Scientist: The target is a YlxR family protein from Bacillota: MLPNRMCMVCRTRKPKGELIRIVKNKSGEISLDKTGKLDGRGAYICKDKACIDKLLKTKALNKSYHINVSQEVYENILNEIK

The starting antibody Fv, heavy chain and light chain, is: VH: QVQLVQSGAEVKKPGSSVKVSCKASGYNSNRYFIHWVRQAPGQGLEWMGWISPYLDITQYNEKFKGRVTITADKSTSTAYMELSSLRSEDTAVYYCARRHKKIYYWGQGTTVTVSS VL: DIQMTQSPSSLSASVGDRVTITCKASQNINNYLAWYQQKPGKAPKSLISSASSLVSGVPSRFSGSGSGTDFTLTISSLQPEDFATYFCQQTLELHLTFGQGTKVEIK

Predicted starting complex, target first:
């Protein structure tokens, strides 16, 4: 049974396997974690289009990691969520 | 190499609408964001909005809220910007632009003239 | 929004002069800054990315420096083809914002 995590956009708690994990590693790089095994600080978002569409507009990664996240990072993550 | 080719110049009357197209040629990718930026005569560059064609999500500059609509046709790799309720101050060159890595590549620009 | 302020708004210079243009961001943008050259009737042409990285094919007389809020574009020896308008752009946020431009004219 996977533990629950909170979506950074809608604030709903779900089993970890129902969420997309984004990770910030020790060097400060932010990326999509397709395996769930990458080391670093996790942030989670629903797989729903409604949450994905709001990720950038709400600057959810900026809030989750307490930094200014560049447009390049947002674009790369959004393009990989396929 | 990515090239952005825009539709031709337009002359419009106040109160009408204009729709400018921007086609990626030589390389067909719907994944990257397309920005629309305009430049009035003798003025600087003003961002209007962007679209992600693949995700079909948009964001607009609040200045243009309600007047600008940005769309895309993935099958033709073409983005569109429609500006409604045209005014004389909307006379400008309209550009599309796309980031590749850390560099923006620009279309050739589309001159829109709004006059009675 | 991140506001970008350029100075000067225009300058007159001779071929061979060293030209310096500054750009200030309203908040820390680290090195997320680009410089452009624009000639009349043409789209902007990229010169510098990431504050200091010279874009491929751009002459080495162009250089960029700075980080945080204060940035400089330098043309070490102005050439006839360098008479144009120059813009900075923050590249941190997708709401693109630009400096108002600096017109470099023949003295």
């Amino acid at each position: 049974m996977l533990p629950n995590r909170m979506c950074m956009v809608c604030r709903t708690r779900k089993p970890k396997g129902e969420l997309i994990r984004i990770v910030k590693n020790k060097s400060g790089e932010i990326s999509l974690d397709k395996t769930g095994k990458l080391d670093g600080r996790g942030a989670y978002i629903c797989k729903d289009k409604a949450c994905i569409d709001k990720l950038l507009k709400t600057k959810a990664l900026n809030k989750s990691y307490h930094i200014n996240v560049s447009q390049e990072v947002y674009e790369n993550i959004l393009n990989e969520i396929k | 190499q990515v090239q952005l080719v825009q539709s031709g110049a337009e002359v419009k009357k106040p109160g009408s609408s204009v729709k400018v197209s921007c086609k990626a040629s030589g390389y067909n990718s719907n994944r990257y964001f397309i920005h629309w930026v305009r430049q009035a005569p003798g003025q600087g560059l003003e961002w209007m909005g962007w679209i992600s064609p693949y995700l079909d999500i948009t964001q607009y500059n609040e200045k243009f809220k309600g007047r600008v609509t940005i769309t895309a046709d993935k099958s033709t790799s073409t983005a569109y910007m429609e500006l409604s309720s045209l005014r004389s101050e909307d006379t400008a060159v309209y550009y599309c632009a796309r980031r590749h890595k850390k560099i923006y590549y620009w279309g050739q620009g589309t001159t829109v003239t709004v006059s009675s | 929004d991140i506001q970008m302020t350029q100075s000067p708004s225009s300058l007159s210079a001779s071929v061979g002069d060293r030209v310096t243009i500054t750009c200030k961001a309203s908040q820390n943008i680290n090195n997320y800054l680009a410089w452009y050259q624009q000639k009349p009737g043409k789209a902007p042409k990229s010169l510098i990315s990431s504050a200091s990285s010279l874009v491929s094919g751009v002459p080495s007389r162009f250089s960029g420096s700075g980080s945080g809020t204060d940035f400089t574009l330098t043309i070490s020896s102005l050439q006839p083809e360098d008479f144009a308008t120059y813009f900075c752009q923050q590249t941190l946020e997708l709401h693109l914002t630009f400096g108002q431009g600096t017109k470099v004219e023949i003295k």

Where do they meet?

Colleague: On a largely helical face of the target. The heavy chain lies against target Asp53, Leu56 and Lys57 and the stretch from Glu72 to Lys82, while the light chain meets target Lys59 and Asn68 to Gln71. Numbering is sequential along each chain, with no antibody scheme. All structures and binding outcomes here are computed, and none has been measured.

Scientist: The first trial is heavy-chain Y104E, in CDR-H3, where tyrosine hydrogen-bonds to target Gln71. What happens?

Colleague: The variant is a poorer predicted binder, with no reliable pose. Glutamate may be too short to replace the tyrosine, and it brings negative charge toward a helix bearing target Glu72 and Glu75. The starting sequence remains the working design.

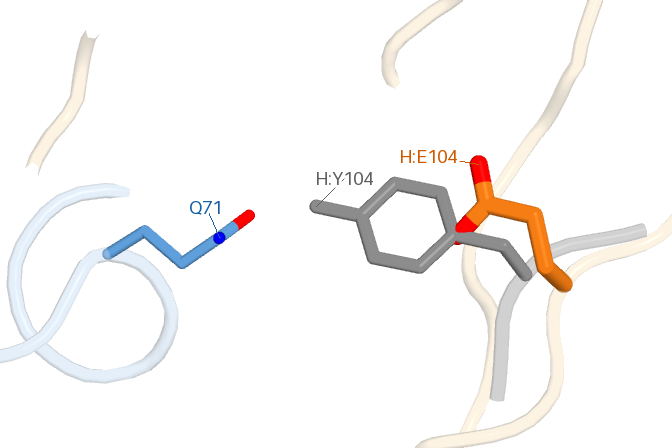
Heavy-chain Y104E, overlaid on the earlier pose beside target Gln71, with the old side chain gray, the new one orange and target residues blue. Throughout, dashed lines are the polar contacts of just the one model drawn; only those that persist from model to model count as bonds in the text.

Scientist: What about heavy-chain S52Y? That CDR-H2 serine has no consistent contact with the target.

Colleague: This gives a better predicted binder and becomes the working design. Tyrosine rests against target Leu78 and hydrogen-bonds to Asn79, probably bridging a gap that serine cannot. The loop also picks up target Lys49, and heavy-chain Leu55 moves from target Leu78 to Ile52.

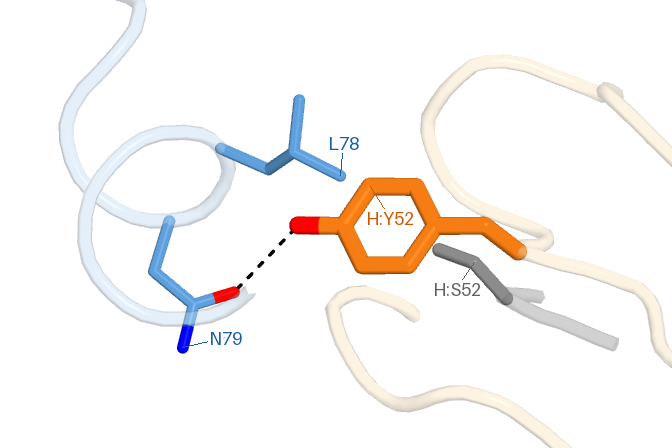
Heavy-chain S52Y with target Leu78 and Asn79.

Scientist: Light-chain Glu93, in CDR-L3, forms a salt bridge with target Lys59 and hydrogen-bonds through its backbone to Gln71. How does E93Y fare?

Colleague: Predicted binding is about the same, so glutamate stays. Tyrosine keeps the backbone bond, lies against target Lys59 and hydrogen-bonds to Asn62 and Asn68. These contacts seem to make up for the salt bridge.

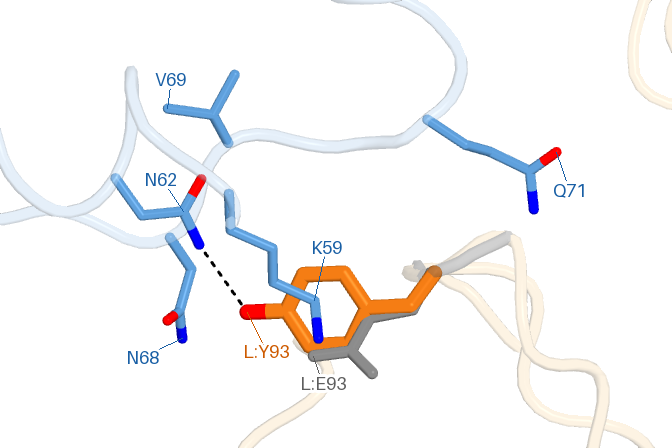
Light-chain E93Y with target Lys59, Asn62, Asn68 and Gln71.

Scientist: And light-chain L96F, where leucine only grazes target Gln71?

Colleague: It is neither a better nor a poorer predicted binder, and is not kept. The ring finds no lasting contact, so its bulk apparently adds nothing.

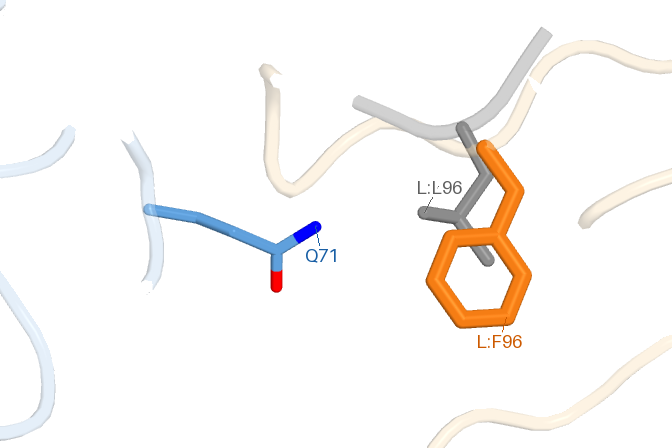
Light-chain L96F near target Gln71.

Scientist: Light-chain Asn28, in CDR-L1, just brushes target Asn68. What does N28H do?

Colleague: The prediction hardly moves, and asparagine stays. Histidine makes the same glancing contact, which suggests a peripheral position.

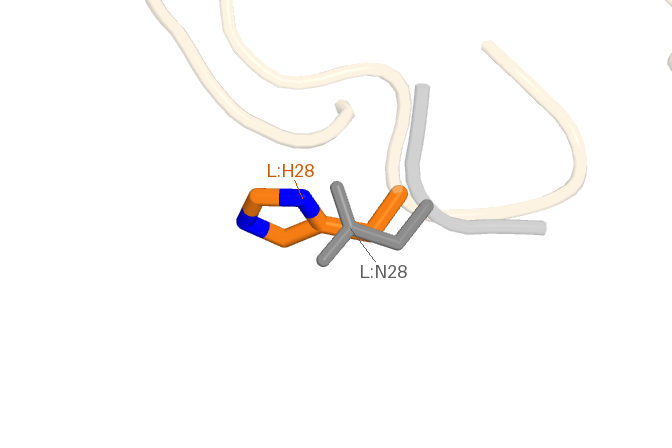
Light-chain N28H, with no target residue close enough to draw.

Scientist: The next trial pairs heavy-chain Y54V and L55A. Tyr54 skims target Ile81 and Lys82, and Leu55 sits against target Ile52.

Colleague: Together they make a far poorer predicted binder and are dropped. Valine only grazes target Asn79, alanine only grazes Lys49 and Lys82, and neighboring heavy-chain residues lose their hold on target Lys49. Shrinking both side chains probably leaves the loop underpacked, though the trial cannot divide the blame.

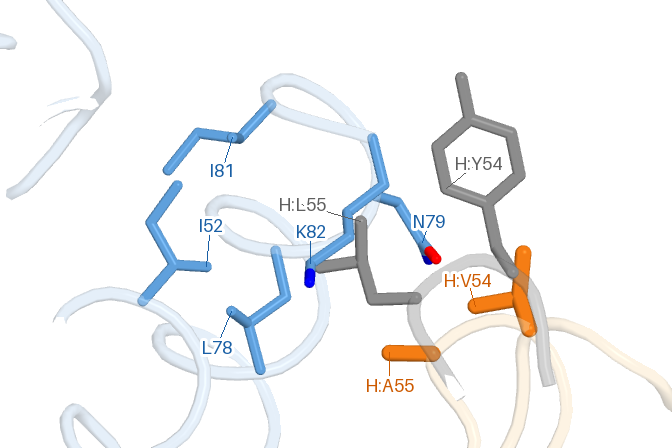
Heavy-chain Y54V and L55A with target Ile52, Leu78, Asn79, Ile81 and Lys82.

Scientist: Back at light-chain Glu93, the partner of target Lys59, what comes of E93Q?

Colleague: A poorer predicted binder, so glutamate remains. Glutamine keeps the backbone bond to target Gln71 but loses Lys59. Since tyrosine is tolerated, the position seems to need some engagement of that lysine, by charge or by packing.

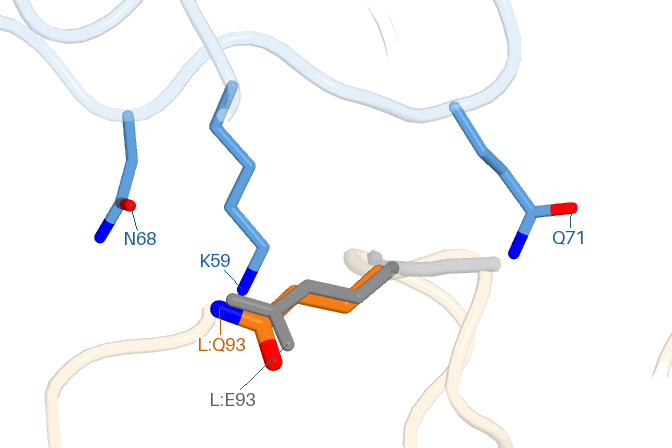
Light-chain E93Q with target Lys59, Asn68 and Gln71.

Scientist: Heavy-chain Arg99, in CDR-H3, leans on target Glu72 and makes a salt bridge with Glu75. What about R99H?

Colleague: The two are comparable predicted binders, and arginine is retained. Histidine contacts target Gln71 and Glu72 and hydrogen-bonds to Glu75, so a polar ring can apparently stand in for the charge pair.

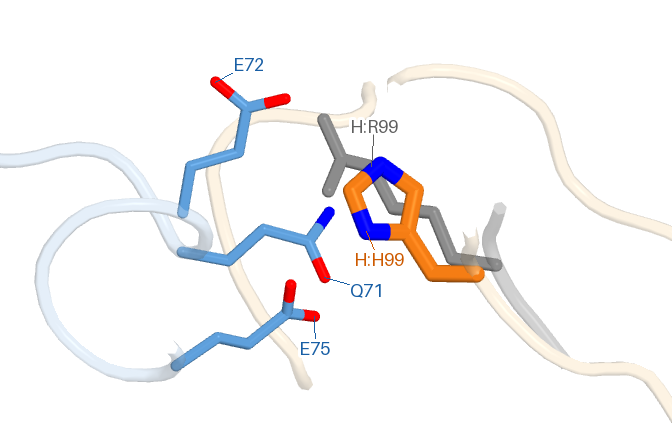
Heavy-chain R99H with target Gln71, Glu72 and Glu75.

Scientist: Now heavy-chain R31H with L55D. Arg31, in CDR-H1, lies on target Asn79 and hydrogen-bonds to the backbone of Leu78, Asn79 and Ile81. Leu55 contacts target Ile52.

Colleague: That combination is a far poorer predicted binder and is set aside. No dependable pose emerges. Aspartate would put a charge by hydrophobic target Ile52 and acidic Asp53, and histidine has less reach than arginine, but neither replacement is isolated here.

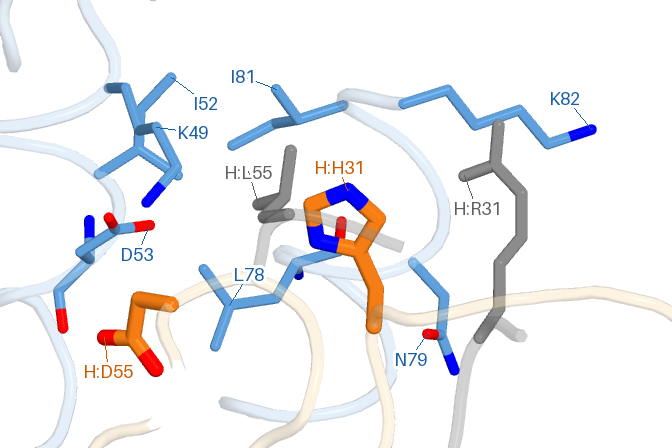
Heavy-chain R31H and L55D with target Lys49, Ile52, Asp53, Leu78, Asn79 and Ile81.

Scientist: How about light-chain L92S with E93L? Leu92 covers target Asn68 and Ser70 and bonds backbone to backbone with Gln71, while Glu93 pairs with target Lys59 and also bonds to Gln71.

Colleague: The result is a far poorer predicted binder, without a trustworthy pose, and both are discarded. Losing leucine's packing and glutamate's charge at once may unsettle the loop that holds target Gln71.

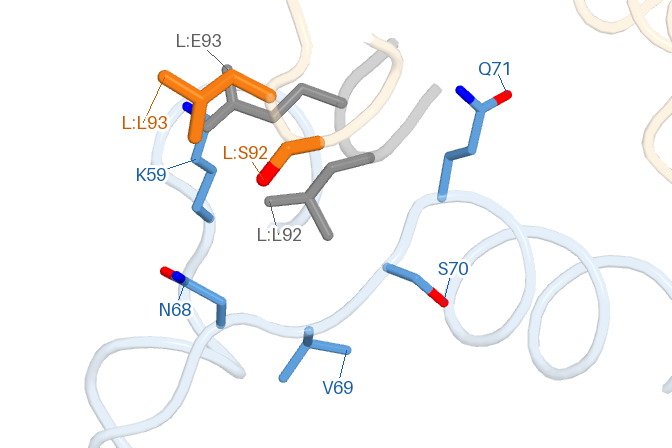
Light-chain L92S and E93L, overlaid on the earlier pose with target Lys59, Asn68, Ser70 and Gln71.

Scientist: And heavy-chain L55N alone, replacing the leucine against target Ile52?

Colleague: It is a far poorer predicted binder, so leucine stays. Position 55 now hydrogen-bonds to target Asp53 and, through its backbone, to Lys49. But the Ile52 contact goes, as do the backbone bonds from heavy-chain Asp56 to target Lys49 and heavy-chain Thr58 to target Lys57. A sizable hydrophobic side chain seems to seat this loop, which fits the alanine and aspartate pairs too.

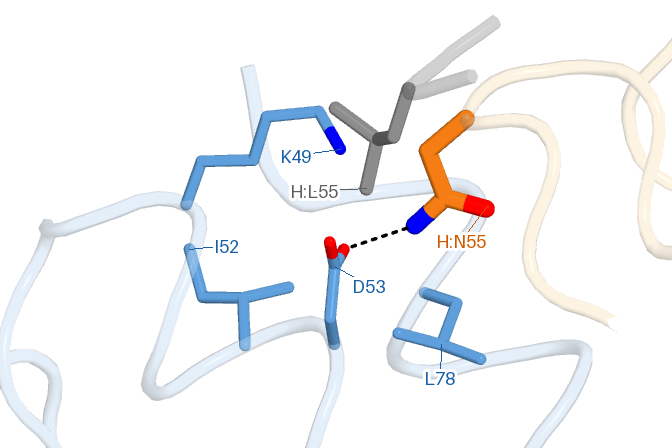
Heavy-chain L55N with target Lys49, Ile52, Asp53 and Leu78.

Scientist: Heavy-chain K102D reverses the charge of a lysine that forms a salt bridge with target Glu72. What follows?

Colleague: Predicted binding is essentially unchanged, and lysine is kept. Aspartate has no stable contact. The bridge may contribute little, as is common when water competes for exposed charges.

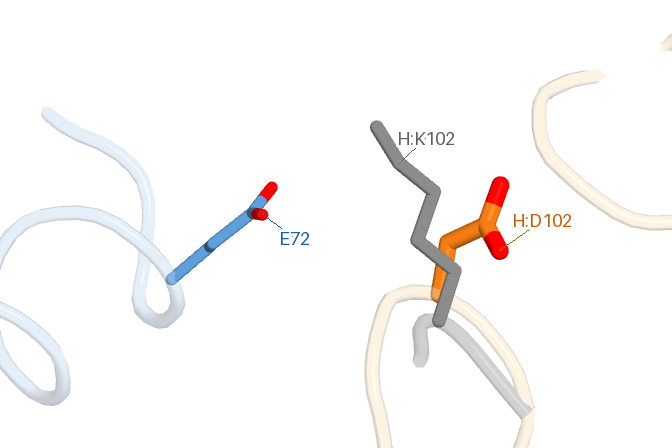
Heavy-chain K102D near target Glu72.

Scientist: Take heavy-chain Y52K with light-chain L96F. Tyr52 touches target Leu78 and hydrogen-bonds to Asn79, and Leu96 brushes target Gln71.

Colleague: This pair yields a poorer predicted binder and is not adopted. Lysine lies along target Leu78 and bonds to its backbone, but misses Asn79, while phenylalanine only grazes target Gln71. Light-chain L96F alone makes little difference, so the flexible, charged lysine is the likelier cause.

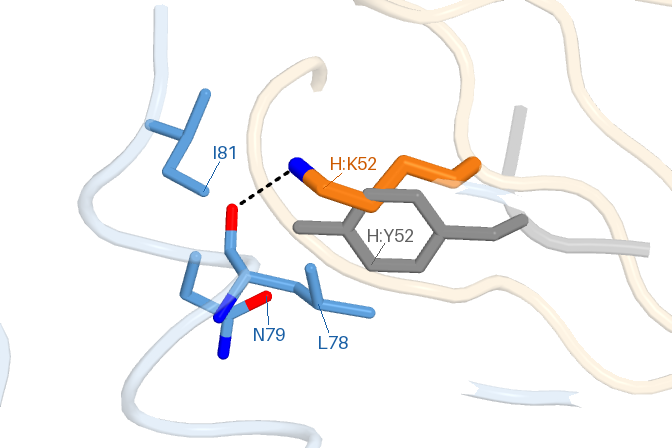
Heavy-chain Y52K with target Leu78, Asn79 and Ile81.

Scientist: Heavy-chain Phe33, in CDR-H1, presses on target Leu56, Glu75 and Leu78. How does F33L turn out?

Colleague: It makes a far better predicted binder and is the new working design. Leucine keeps target Glu75 and Leu78 but no longer reaches Leu56. Heavy-chain Tyr32 gains contact with target Asn79, and heavy-chain Tyr52 shifts its hydrogen bond to the backbone of target Leu78. The smaller side chain may let the loops settle against the helix, though the contacts alone do not explain so large a gain.

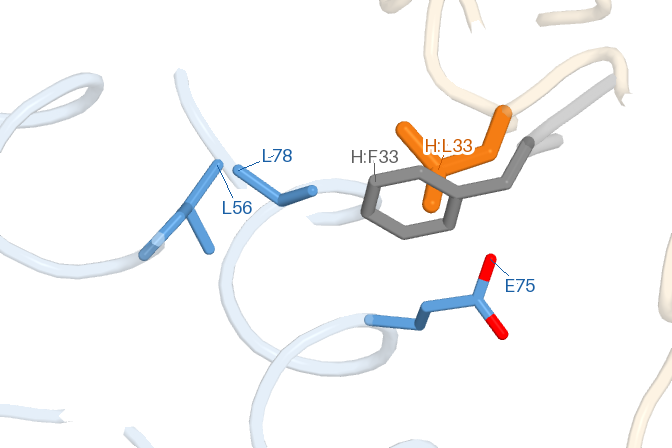
Heavy-chain F33L with target Leu56, Glu75 and Leu78.

Scientist: Heavy-chain Leu55 now touches both target Lys49 and Ile52. What does L55F do?

Colleague: It is about as good a predicted binder, so leucine stays. The ring keeps both contacts and extends to target Lys47, Asp48 and Ile81. A backbone bond to target Lys49 appears here as the one from heavy-chain Asp56 disappears. Leucine apparently already supplies the hydrophobic cover that matters.

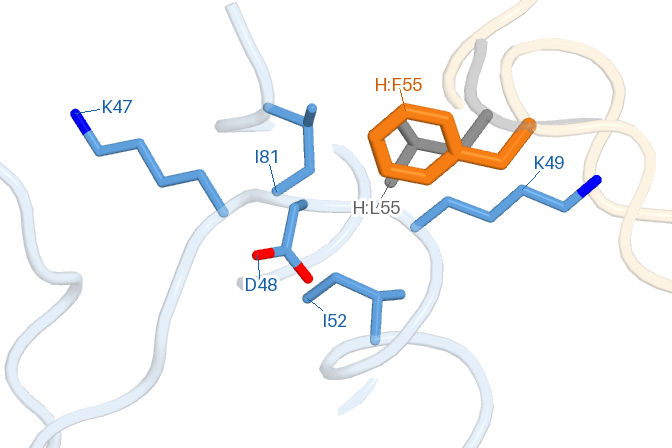
Heavy-chain L55F with target Lys47, Asp48, Lys49, Ile52 and Ile81.

Scientist: Consider heavy-chain Y52Q with light-chain L92F. Tyr52 rests on target Leu78 and bonds to its backbone. Leu92 contacts target Asn68 and bonds to the Gln71 backbone.

Colleague: A far poorer predicted binder results, and neither is carried forward. Phenylalanine preserves leucine's contacts. Glutamine keeps the hydrogen bond but loses the packing on target Leu78, and heavy-chain Arg31 lets go of target Asn79. That points toward the missing tyrosine ring, although the phenylalanine could contribute.

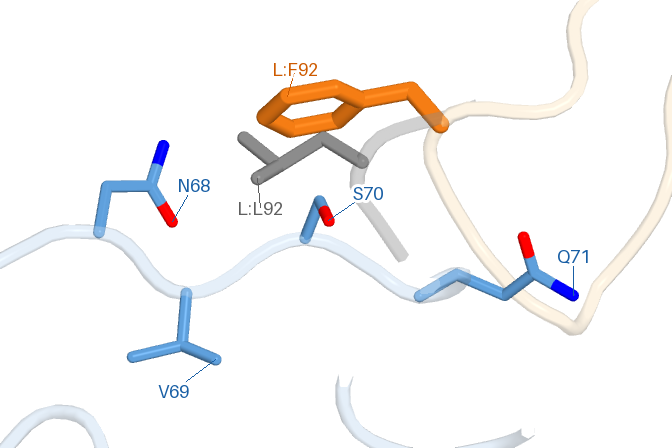
Light-chain L92F with target Asn68, Val69, Ser70 and Gln71.

Scientist: What about heavy-chain R31H with Y104H? Arg31 lies against target Asn79, bonding to it and to the Ile81 backbone. Tyr104 touches and hydrogen-bonds to target Gln71.

Colleague: The pair gives a better predicted binder and becomes the working design. Heavy-chain His31 holds the same target residues, with a backbone-to-backbone bond to Asn79, while heavy-chain His104 only skims target Gln71 and Glu75. The contacts do not explain the gain, and neither replacement can take sole credit. The result does suggest that aspartate is the main trouble in the earlier R31H and L55D pair, and that Y104E suffers from more than a lost hydrogen bond.

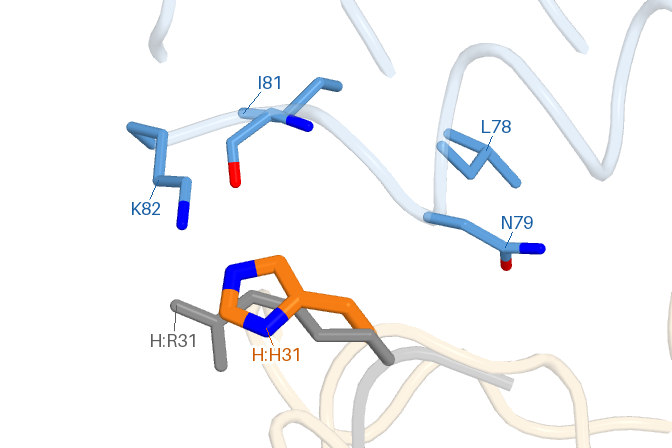
Heavy-chain R31H with target Leu78, Asn79, Ile81 and Lys82.

Scientist: Which design is best overall?

Colleague: That one, with heavy-chain R31H, F33L, S52Y and Y104H and an unchanged light chain. It is a far better predicted binder than the start, and its interface is modelled with confidence.

Its sequence is: VH: QVQLVQSGAEVKKPGSSVKVSCKASGYNSNHYLIHWVRQAPGQGLEWMGWIYPYLDITQYNEKFKGRVTITADKSTSTAYMELSSLRSEDTAVYYCARRHKKIHYWGQGTTVTVSS VL: DIQMTQSPSSLSASVGDRVTITCKASQNINNYLAWYQQKPGKAPKSLISSASSLVSGVPSRFSGSGSGTDFTLTISSLQPEDFATYFCQQTLELHLTFGQGTKVEIK

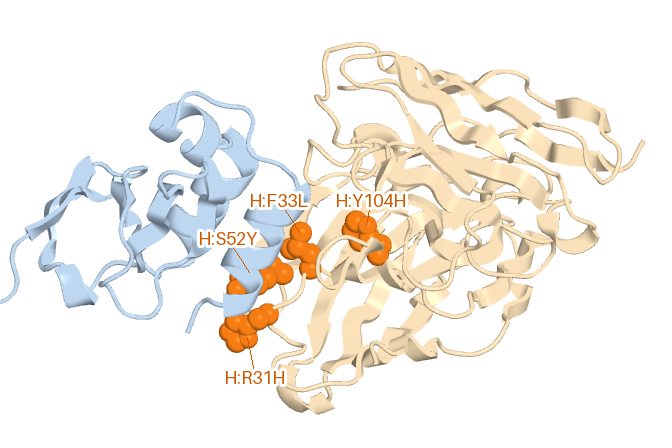
The final complex, with the target pale blue, the binder pale orange and side chains that differ from the start as orange spheres.

Scientist: So what does this target want from a binder?

Colleague: The predictions favor well-fitted packing around target Leu78 and Ile52. That means leucine rather than phenylalanine at heavy-chain 33, tyrosine at heavy-chain 52, and a substantial hydrophobic residue, leucine or phenylalanine, at heavy-chain 55. Histidines at heavy-chain 31 and 104 are favored as a pair, with the former holding target Asn79 and Ile81.

Target Gln71 is held by the backbone of light-chain 91 to 93. The predictions support keeping leucine at light-chain 92, and glutamate or tyrosine at light-chain 93 to engage target Lys59. Heavy-chain 99 accepts arginine or histidine against target Glu75, while heavy-chain 102 and light-chain 28 and 96 seem indifferent to the replacements tried.

They disfavor small or polar residues at heavy-chain 55, trading the heavy-chain 52 ring for a flexible polar side chain, glutamate at heavy-chain 104, and glutamine at light-chain 93. Extra contacts alone do not reliably make a better predicted binder.